Interviewer: The target is a hydroxylase from Azospirillum thermophilum, possibly one domain of it.

Target sequence: MPEFLNRWTRKAADANGRPPRPAPETPGEIVREALRTVLDPEVGVNIVDLGLVYAVEATEERVRTDITLTTPTCPLGETVAEDARAAIRQALPGVRDLSVRLVWEPAWTPAMMSDDARRQLGW

Starting minibinder: QTKRELLRAYRRFLRAQAARLKRVARELRRRGGEEEIEAAFRGHLAFNEAMGEEFNERIRRAQ

A model of the two together, with the target as the first chain:
């Protein structure tokens, strides 16, 4: 049993030699993985790694996602939200009820970034 | 110019700025400058916040 899980995480490494993330199993995990394809236009890193995804509630048919932006004045906020909707629809083609909201509380800070995001930015 | 065209141009501008940030950060990293990287990142965000405010004002006037 444990060896099966280790096999899953060691199938391929990224360009930096890191083990890949496990394949997503729940609708929520599927949504988060889809959202990793959505880049923040101000920083050029995906919105999950930047810590911009505040909430995901998902079934195969219904998704609610709250996202924020690195600056509250970003004119491309609705573009990012539409990119997120498209990514989720692609990953969950059965979704019938999809909400992606731009939220501003709590205010985002750079401390919310993952180690992967910091590394992509040269930290 | 339409709002859509302005947003497309703004997206291209931001993409170029993000690419510059990454190049600057890599150079600073090779010189051991973690504090300078953080300052560059925070300056980048502050600049973008101001540009977003100016852009949004232009959009309001065009409406």
């Amino acid at each position: 049993m444990p060896e099966f899980l280790n096999r899953w995480t060691r199938k391929a490494a990224d360009a930096n030699g890191r083990p890949p993330r496990p394949a997503p199993e729940t609708p929520g995990e599927i949504v988060r993985e889809a959202l990793r394809t959505v880049l923040d236009p101000e920083v050029g890193v995906n919105i999950v790694d930047l810590g911009l995804v505040y909430a995901v509630e998902a079934t195969e048919e219904r998704v609610r996602t709250d996202i924020t932006l690195t600056t509250p004045t970003c004119p491309l906020g609705e573009t990012v939200a539409e990119d997120a909707r498209a990514a989720i629809r692609q990953a969950l083609p059965g979704v019938r009820d999809l909400s992606v909201r731009l939220v501003w509380e709590p205010a985002w800070t750079p401390a919310m970034m993952s180690d992967d995001a910091r590394r992509q930015l040269g930290w | 110019q339409t709002k859509r065209e302005l947003l497309r141009a703004y997206r291209r501008f931001l993409r170029a700025q993000a690419a510059r940030l990454k190049r600057v950060a890599r150079e600073l990293r090779r010189r051991g400058g973690e504090e300078e990287i953080e300052a560059a990142f925070r300056g980048h965000l502050a600049f973008n916040e101001a540009m977003g405010e100016e852009f949004n004002e232009r959009i309001r006037r065009a409406q």

Designer: All structures and binding effects here are predictions from computer models, not measurements.

Interviewer: The first trial makes two binder mutations, Lys22→Gln and Gly52→Lys. Lys22, in helix 1, hydrogen-bonds to the backbone of the target's Gly44 and rests against its Leu121. Gly52, in helix 2, grazes the target's Thr73 and Pro75. Tighter or looser?

Designer: Much looser, the model predicts, with no reliable placement of the binder. Glutamine may not reach the backbone as lysine does, or the new lysine may crowd a space that suits glycine. Either could be responsible, and the starting design remains the parent.

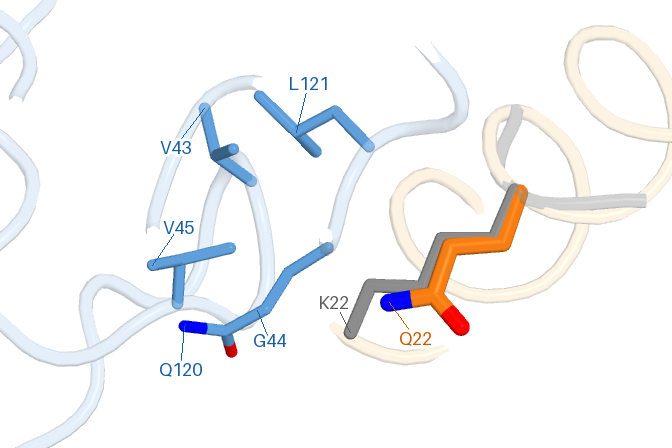
Lys22→Gln overlaid on the parent's pose near the target's Gly44 and Leu121, with the old side chain gray, the new one orange and target residues blue. In every panel, a dashed line is a polar contact in that particular model; a bond that most other predictions lack is treated as absent in the text.

Interviewer: The binder's Ala16, in helix 1, has no consistent contact with the target. Is Ala16→Ser favourable or unfavourable?

Designer: Neither; it looks neutral in the prediction. Serine also stays off the target, which probably explains the indifference. Elsewhere, the binder's Arg29 picks up contact with the target's Gly122, but the parent stays.

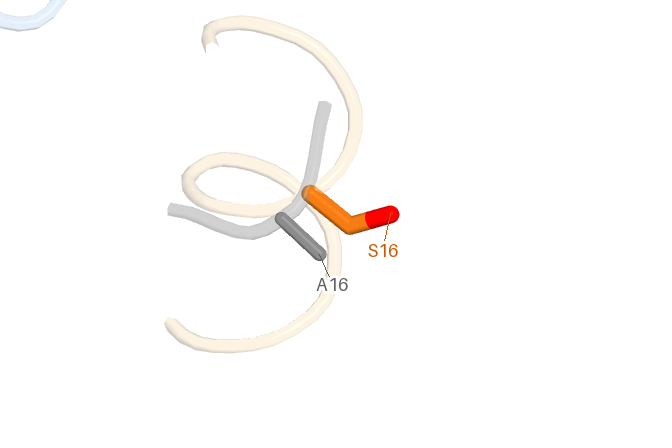
Ala16→Ser, with no target residue near enough to draw.

Interviewer: The binder's Phe41, in helix 2, sits among the target's Val43, Trp108, Pro110, Met113, Leu121 and Trp123. Is binding impaired by Phe41→Met?

Designer: Yes, predicted binding is impaired, so we keep phenylalanine. Methionine retains Pro110, Met113 and Trp123 but loses the rest. A slim, flexible chain probably fills this hydrophobic pocket less well than a broad ring. The salt bridge from the binder's Arg11 to the target's Asp83 also goes, while the binder's Glu49 gains packing against the target's Thr73.

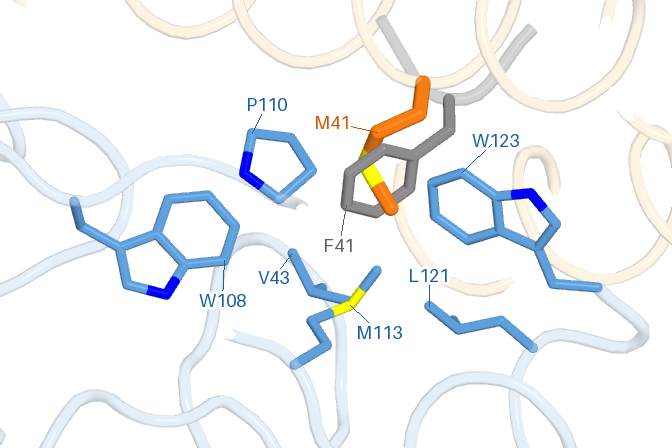
Phe41→Met among the target's Val43, Trp108, Pro110, Met113, Leu121 and Trp123.

Interviewer: Now Phe41→Leu in that pocket, with Arg42→Lys next door, where the binder's arginine just brushes the target's Pro110. Tighter or looser?

Designer: Far looser by prediction, and the pair is dropped. No convincing complex emerges. I suspect leucine, which is hydrophobic but lacks the ring's reach and flat face, although the lysine's effect can't be separated out.

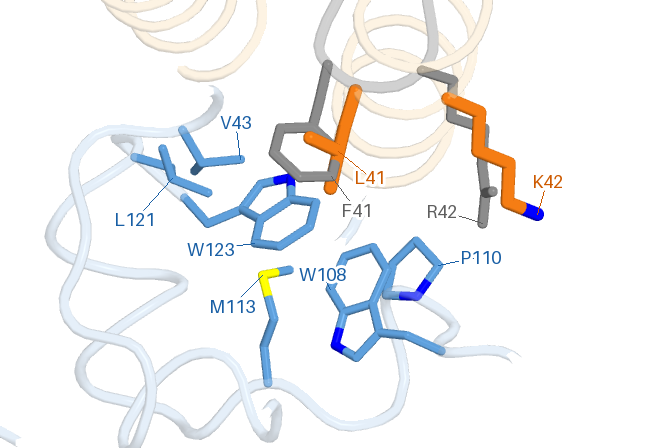
Phe41→Leu and Arg42→Lys beside the target's Trp108, Pro110 and Trp123.

Interviewer: Further along helix 2, the binder's Asn48 lightly touches the target's Glu42 and Thr73, and Phe55 lies against the target's Pro75. Are Asn48→Met and Phe55→Met favourable or unfavourable?

Designer: Favourable in the model, and this becomes the parent. Met48 packs against Glu42, while Met55 keeps the Pro75 contact. Even a glutamate has a nonpolar stretch for methionine to cover, and methionine generally suits helices better than asparagine. Those are plausible reasons, but the gain belongs to the pair.

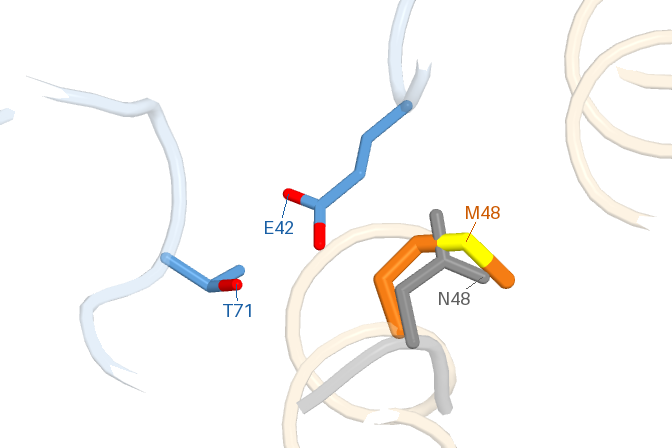
Asn48→Met beside the target's Glu42 and Thr71.

Interviewer: In this parent, Arg29 of helix 1 only skims the target's Gly122, and Glu53 of helix 2 leans on the target's Thr73. Is binding impaired by Arg29→Trp with Glu53→Leu?

Designer: Yes, severely in the prediction, so neither is kept. The model can't settle on a binding arrangement. A rigid tryptophan may fit poorly beside the target's C-terminus, where flexible arginine can offer hydrogen bonds, but this trial can't assign blame.

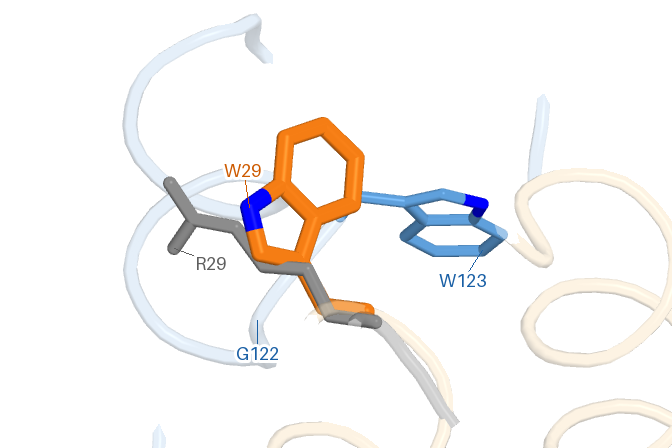
Arg29→Trp overlaid on the parent's pose near the target's Gly122 and Trp123.

Interviewer: The binder's Ala9, in helix 1, makes no lasting target contact. Tighter or looser after Ala9→Asp?

Designer: Tighter, as modelled, and Asp9 joins the parent. It makes no lasting contact either, so the interface doesn't explain the gain. A negative charge might help this arginine-rich helix, but that's speculation.

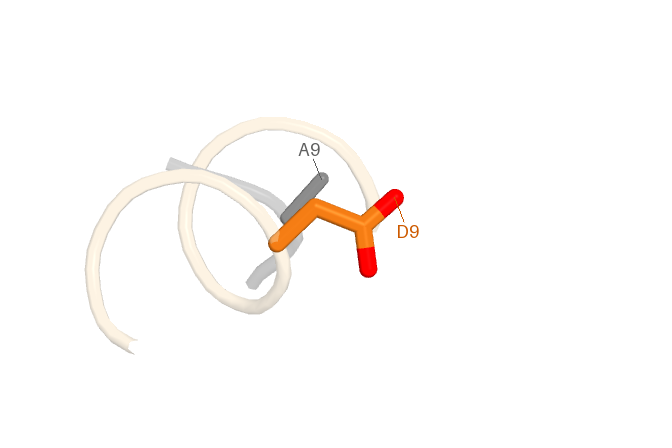
Ala9→Asp, with no target residue within drawing range.

Interviewer: The binder's Ala25, also in helix 1, barely reaches the target's Leu121 and Gly122. Is Ala25→Leu favourable or unfavourable?

Designer: Strongly unfavourable in this prediction, and the parent stands. The binder adopts a different pose, in which Leu25 has no consistent target contact. The extra bulk may disturb the fit in this particular sequence, though the contacts don't establish that.

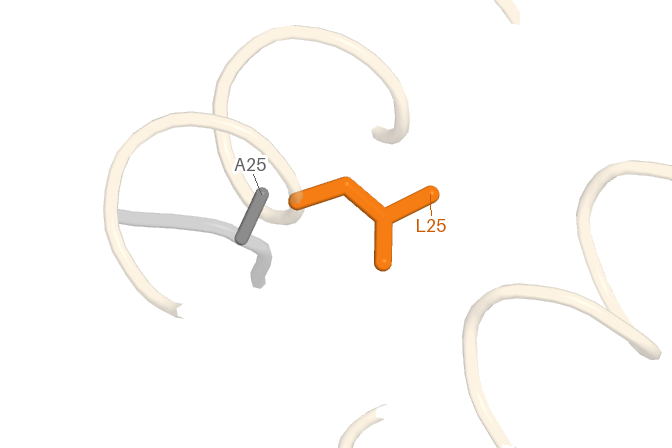
Ala25→Leu with the old binder overlaid on the new pose and no target residue close enough to draw.

Interviewer: The binder's Gly33 lies in the loop between its helices, without regular target contact. Is binding impaired by Gly33→Asn?

Designer: No, predicted binding is preserved, and the parent is unchanged. Asn33 stays clear of the target too. Asparagine can often adopt the backbone angles glycine takes in turns, which may be why it's tolerated.

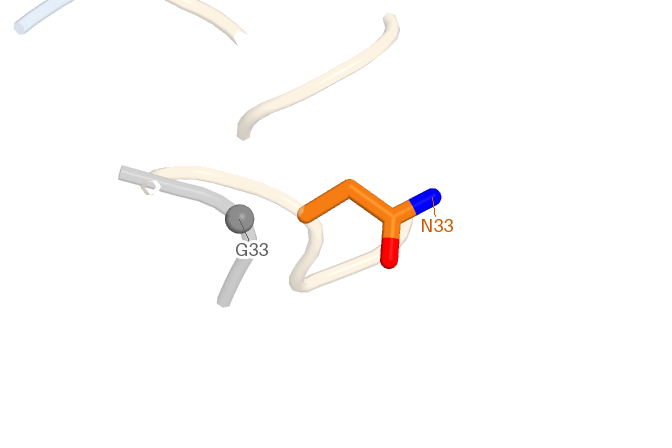
Gly33→Asn, with no target residue nearby to show.

Interviewer: Take Ala25→Leu and Gly33→Asn together, then, with the binder's alanine again skimming the target's Leu121 and Gly122 and its glycine out in the loop. Tighter or looser?

Designer: Tighter, the model says, and both are carried forward. Leu25 only grazes those same residues, and Asn33 has no steady contact, so the contacts offer no explanation. Perhaps the altered loop helps accommodate leucine. Either way, the single mutations wouldn't have led you to expect this result.

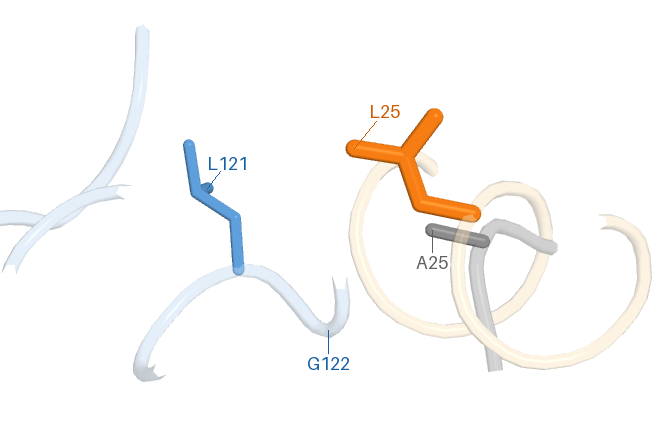
Ala25→Leu next to the target's Leu121 and Gly122.

Interviewer: Next are Phe41→Arg, in the target's hydrophobic pocket, and Ile59→Leu, where the binder's helix 2 just meets the target's Pro75. Favourable or unfavourable?

Designer: Very unfavourable by prediction, with no trustworthy pose, so both are discarded. Burying a charge among nonpolar side chains is usually costly. That makes arginine a likelier cause than the conservative change at 59, though neither is tested alone.

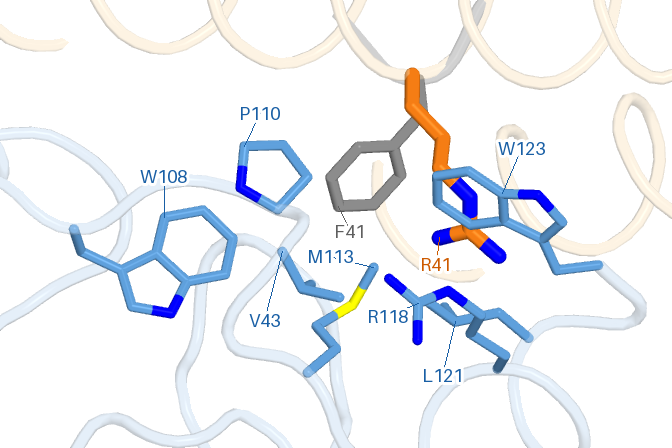
Phe41→Arg overlaid on the parent's pose, with the target's Val43, Trp108, Met113, Arg118 and Trp123.

Interviewer: The binder's Glu49 lies along the target's Thr71, Pro72 and Thr73, with a backbone hydrogen bond to Thr73, which the binder's Glu53 also touches. Is binding impaired by Glu49→Phe with Glu53→Leu?

Designer: No, it's expected to be about the same, and the parent stays. All those contacts survive, suggesting that this loop needs a surface to rest against more than a negative charge. Leu53 being tolerated here also points toward Trp29 as the earlier problem, although the surrounding sequence differs.

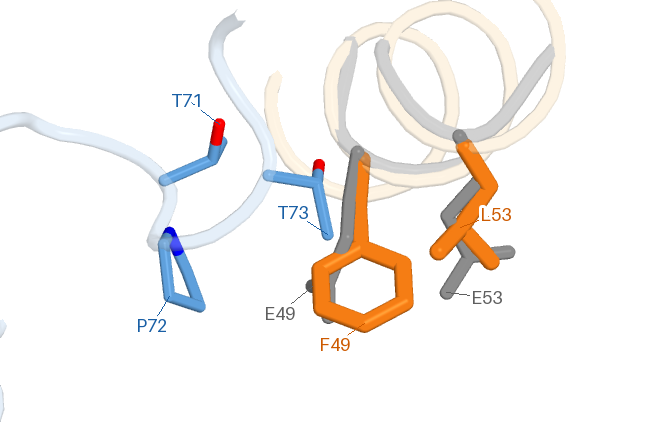
Glu49→Phe and Glu53→Leu along the target's Thr71, Pro72 and Thr73.

Interviewer: What about Lys22→Glu with Leu25→Phe? The binder's lysine still bonds to the target's Gly44 backbone and meets its Leu121, while the leucine brushes the target's Leu121 and Gly122. Tighter or looser?

Designer: The prediction is much looser, without a dependable pose, and we keep the parent. Glutamate can't donate a hydrogen bond as lysine does, and phenylalanine may be too bulky. Both replacements of Lys22 fare badly, but each comes with a second mutation.

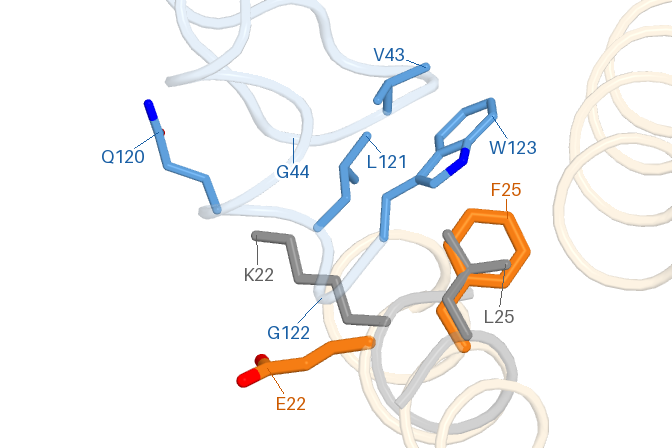
Lys22→Glu and Leu25→Phe overlaid on the parent's pose near the target's Gly44, Leu121 and Gly122.

Interviewer: The binder's Met48 covers the target's Glu42, and Glu49 follows the target's loop from Thr71 to Thr73. Are Met48→Asn and Glu49→Arg favourable or unfavourable?

Designer: Unfavourable, as computed, so neither stays. Asn48 hardly reaches Glu42, and Arg49 keeps the backbone hydrogen bond but loses the packing. The binder's Leu45 gains contact with Thr71, apparently without compensating. Reduced packing at either mutated position could account for the decline.

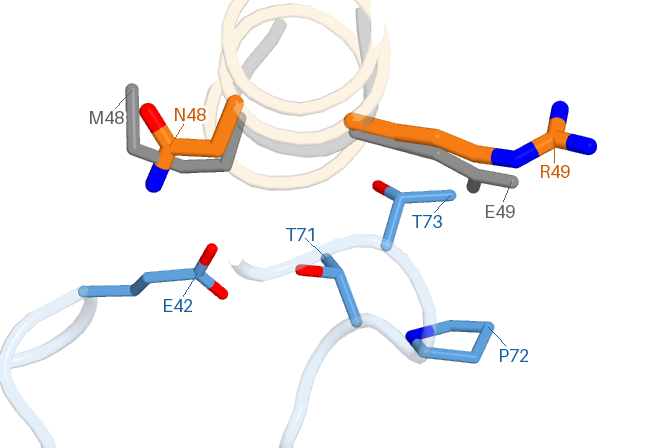
Met48→Asn and Glu49→Arg beside the target's Glu42, Thr71, Pro72 and Thr73.

Interviewer: Now Glu49→Met against that same loop, plus Glu34→Asp at the start of helix 2, where the binder grazes the target's Trp123. Is binding impaired?

Designer: No, it holds about level in the model, and the parent remains. Met49 preserves the packing and the backbone bond, much as phenylalanine does. The shorter Asp34 loses its touch on Trp123, which probably contributes little.

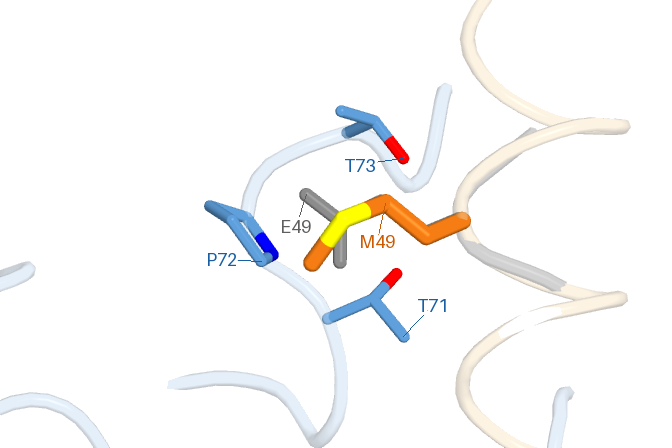
Glu49→Met against the target's Thr71, Pro72 and Thr73.

Interviewer: The binder's Arg42 makes only glancing contact with the target's Pro110. Tighter or looser after Arg42→Ile?

Designer: Neither, really, in the prediction, so arginine stays. Isoleucine does pack against Pro110, but an added contact at the pocket's rim needn't bring a net benefit. This tolerance also supports suspecting Leu41, rather than Lys42, in their earlier pairing.

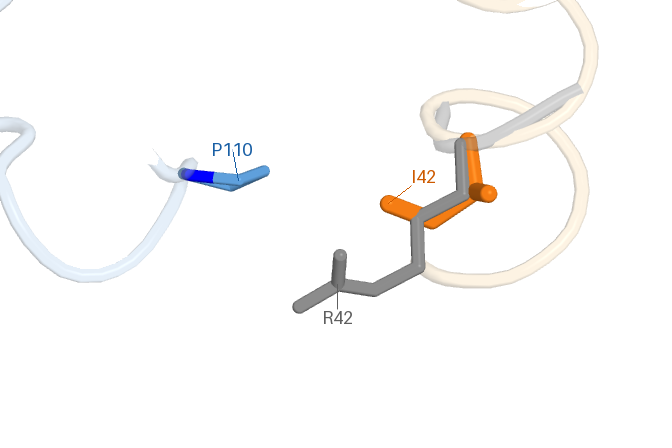
Arg42→Ile beside the target's Pro110.

Interviewer: With Phe41 in the pocket and the binder's Leu45 against the target's Trp108, are Phe41→His and Leu45→Met favourable or unfavourable?

Designer: Markedly unfavourable, the model predicts, and they aren't kept. It finds no credible pose. Histidine is aromatic but smaller and more polar, so a ring alone may not satisfy this pocket. Met45 could share the responsibility.

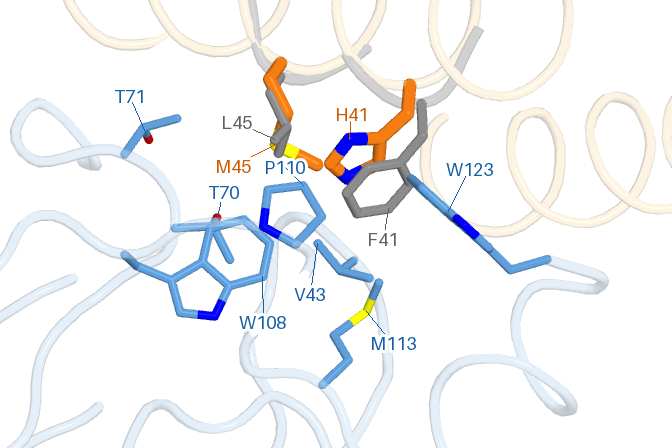
Phe41→His and Leu45→Met near the target's Val43, Trp108, Pro110 and Trp123.

Interviewer: Is binding impaired by Leu45→Tyr alone, where the binder's leucine rests on the target's Trp108?

Designer: Yes, predicted binding suffers greatly, and leucine stays. Tyrosine keeps Trp108 and adds the target's Thr70 and Thr71, and the binder's Leu25 gains packing on the target's Leu121. But the binder's Glu49 loses packing on the target's Pro72 and Thr73, and the Arg11 salt bridge to the target's Asp83 disappears. The larger ring probably shifts the helices out of their fit.

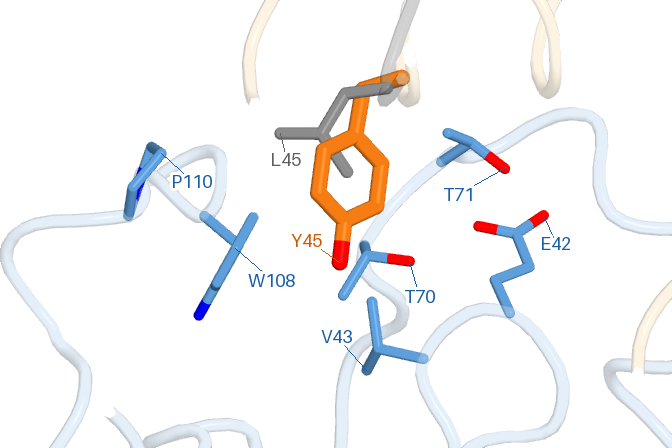
Leu45→Tyr among the target's Thr70, Thr71 and Trp108.

Interviewer: Which design is best overall?

Designer: The one carrying Ala9→Asp, Ala25→Leu, Gly33→Asn, Asn48→Met and Phe55→Met. It is predicted to bind far better than the start, with a confidently modelled interface.

Final sequence: QTKRELLRDYRRFLRAQAARLKRVLRELRRRGNEEEIEAAFRGHLAFMEAMGEEMNERIRRAQ

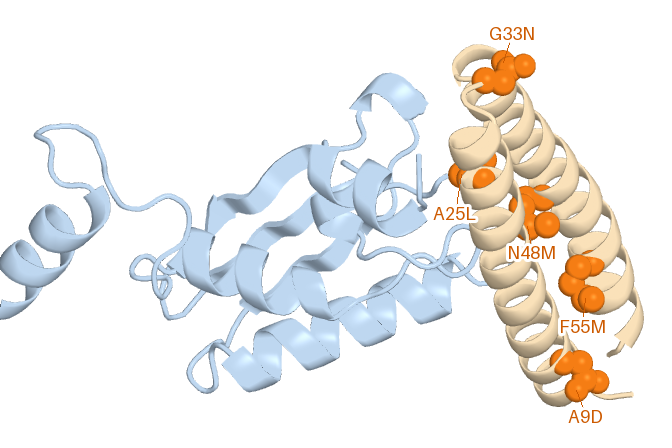
The final complex, with the target pale blue, the binder pale orange and side chains that differ from the start as orange spheres.

Interviewer: What does this target want from a binder?

Designer: The predictions favour phenylalanine at binder position 41, filling the target's pocket around Val43, Trp108 and Trp123, with a modestly sized leucine at 45. They favour lysine at 22, reaching the target's Gly44 backbone, and methionines at 48 and 55 against its Glu42 and Pro75, though that evidence comes from paired mutations.

Other contacts persist without being tested. The binder's Leu7, Tyr10, Leu14 and Ala18 cover the target's loops around Pro75 and Val43, and Ile37 and Glu38 meet its Trp123. The binder's Arg11 pairs with the target's Asp83, while His44 and Asn56 hydrogen-bond to target backbone.

There is latitude at binder positions 42 and 53, and at 49 where packing is retained. Asp9 is favoured for unclear reasons, and Leu25 only alongside Asn33. The predictions argue against smaller, polar or charged replacements at 41, tyrosine at 45 and, less certainly, tryptophan at 29 or giving up Lys22.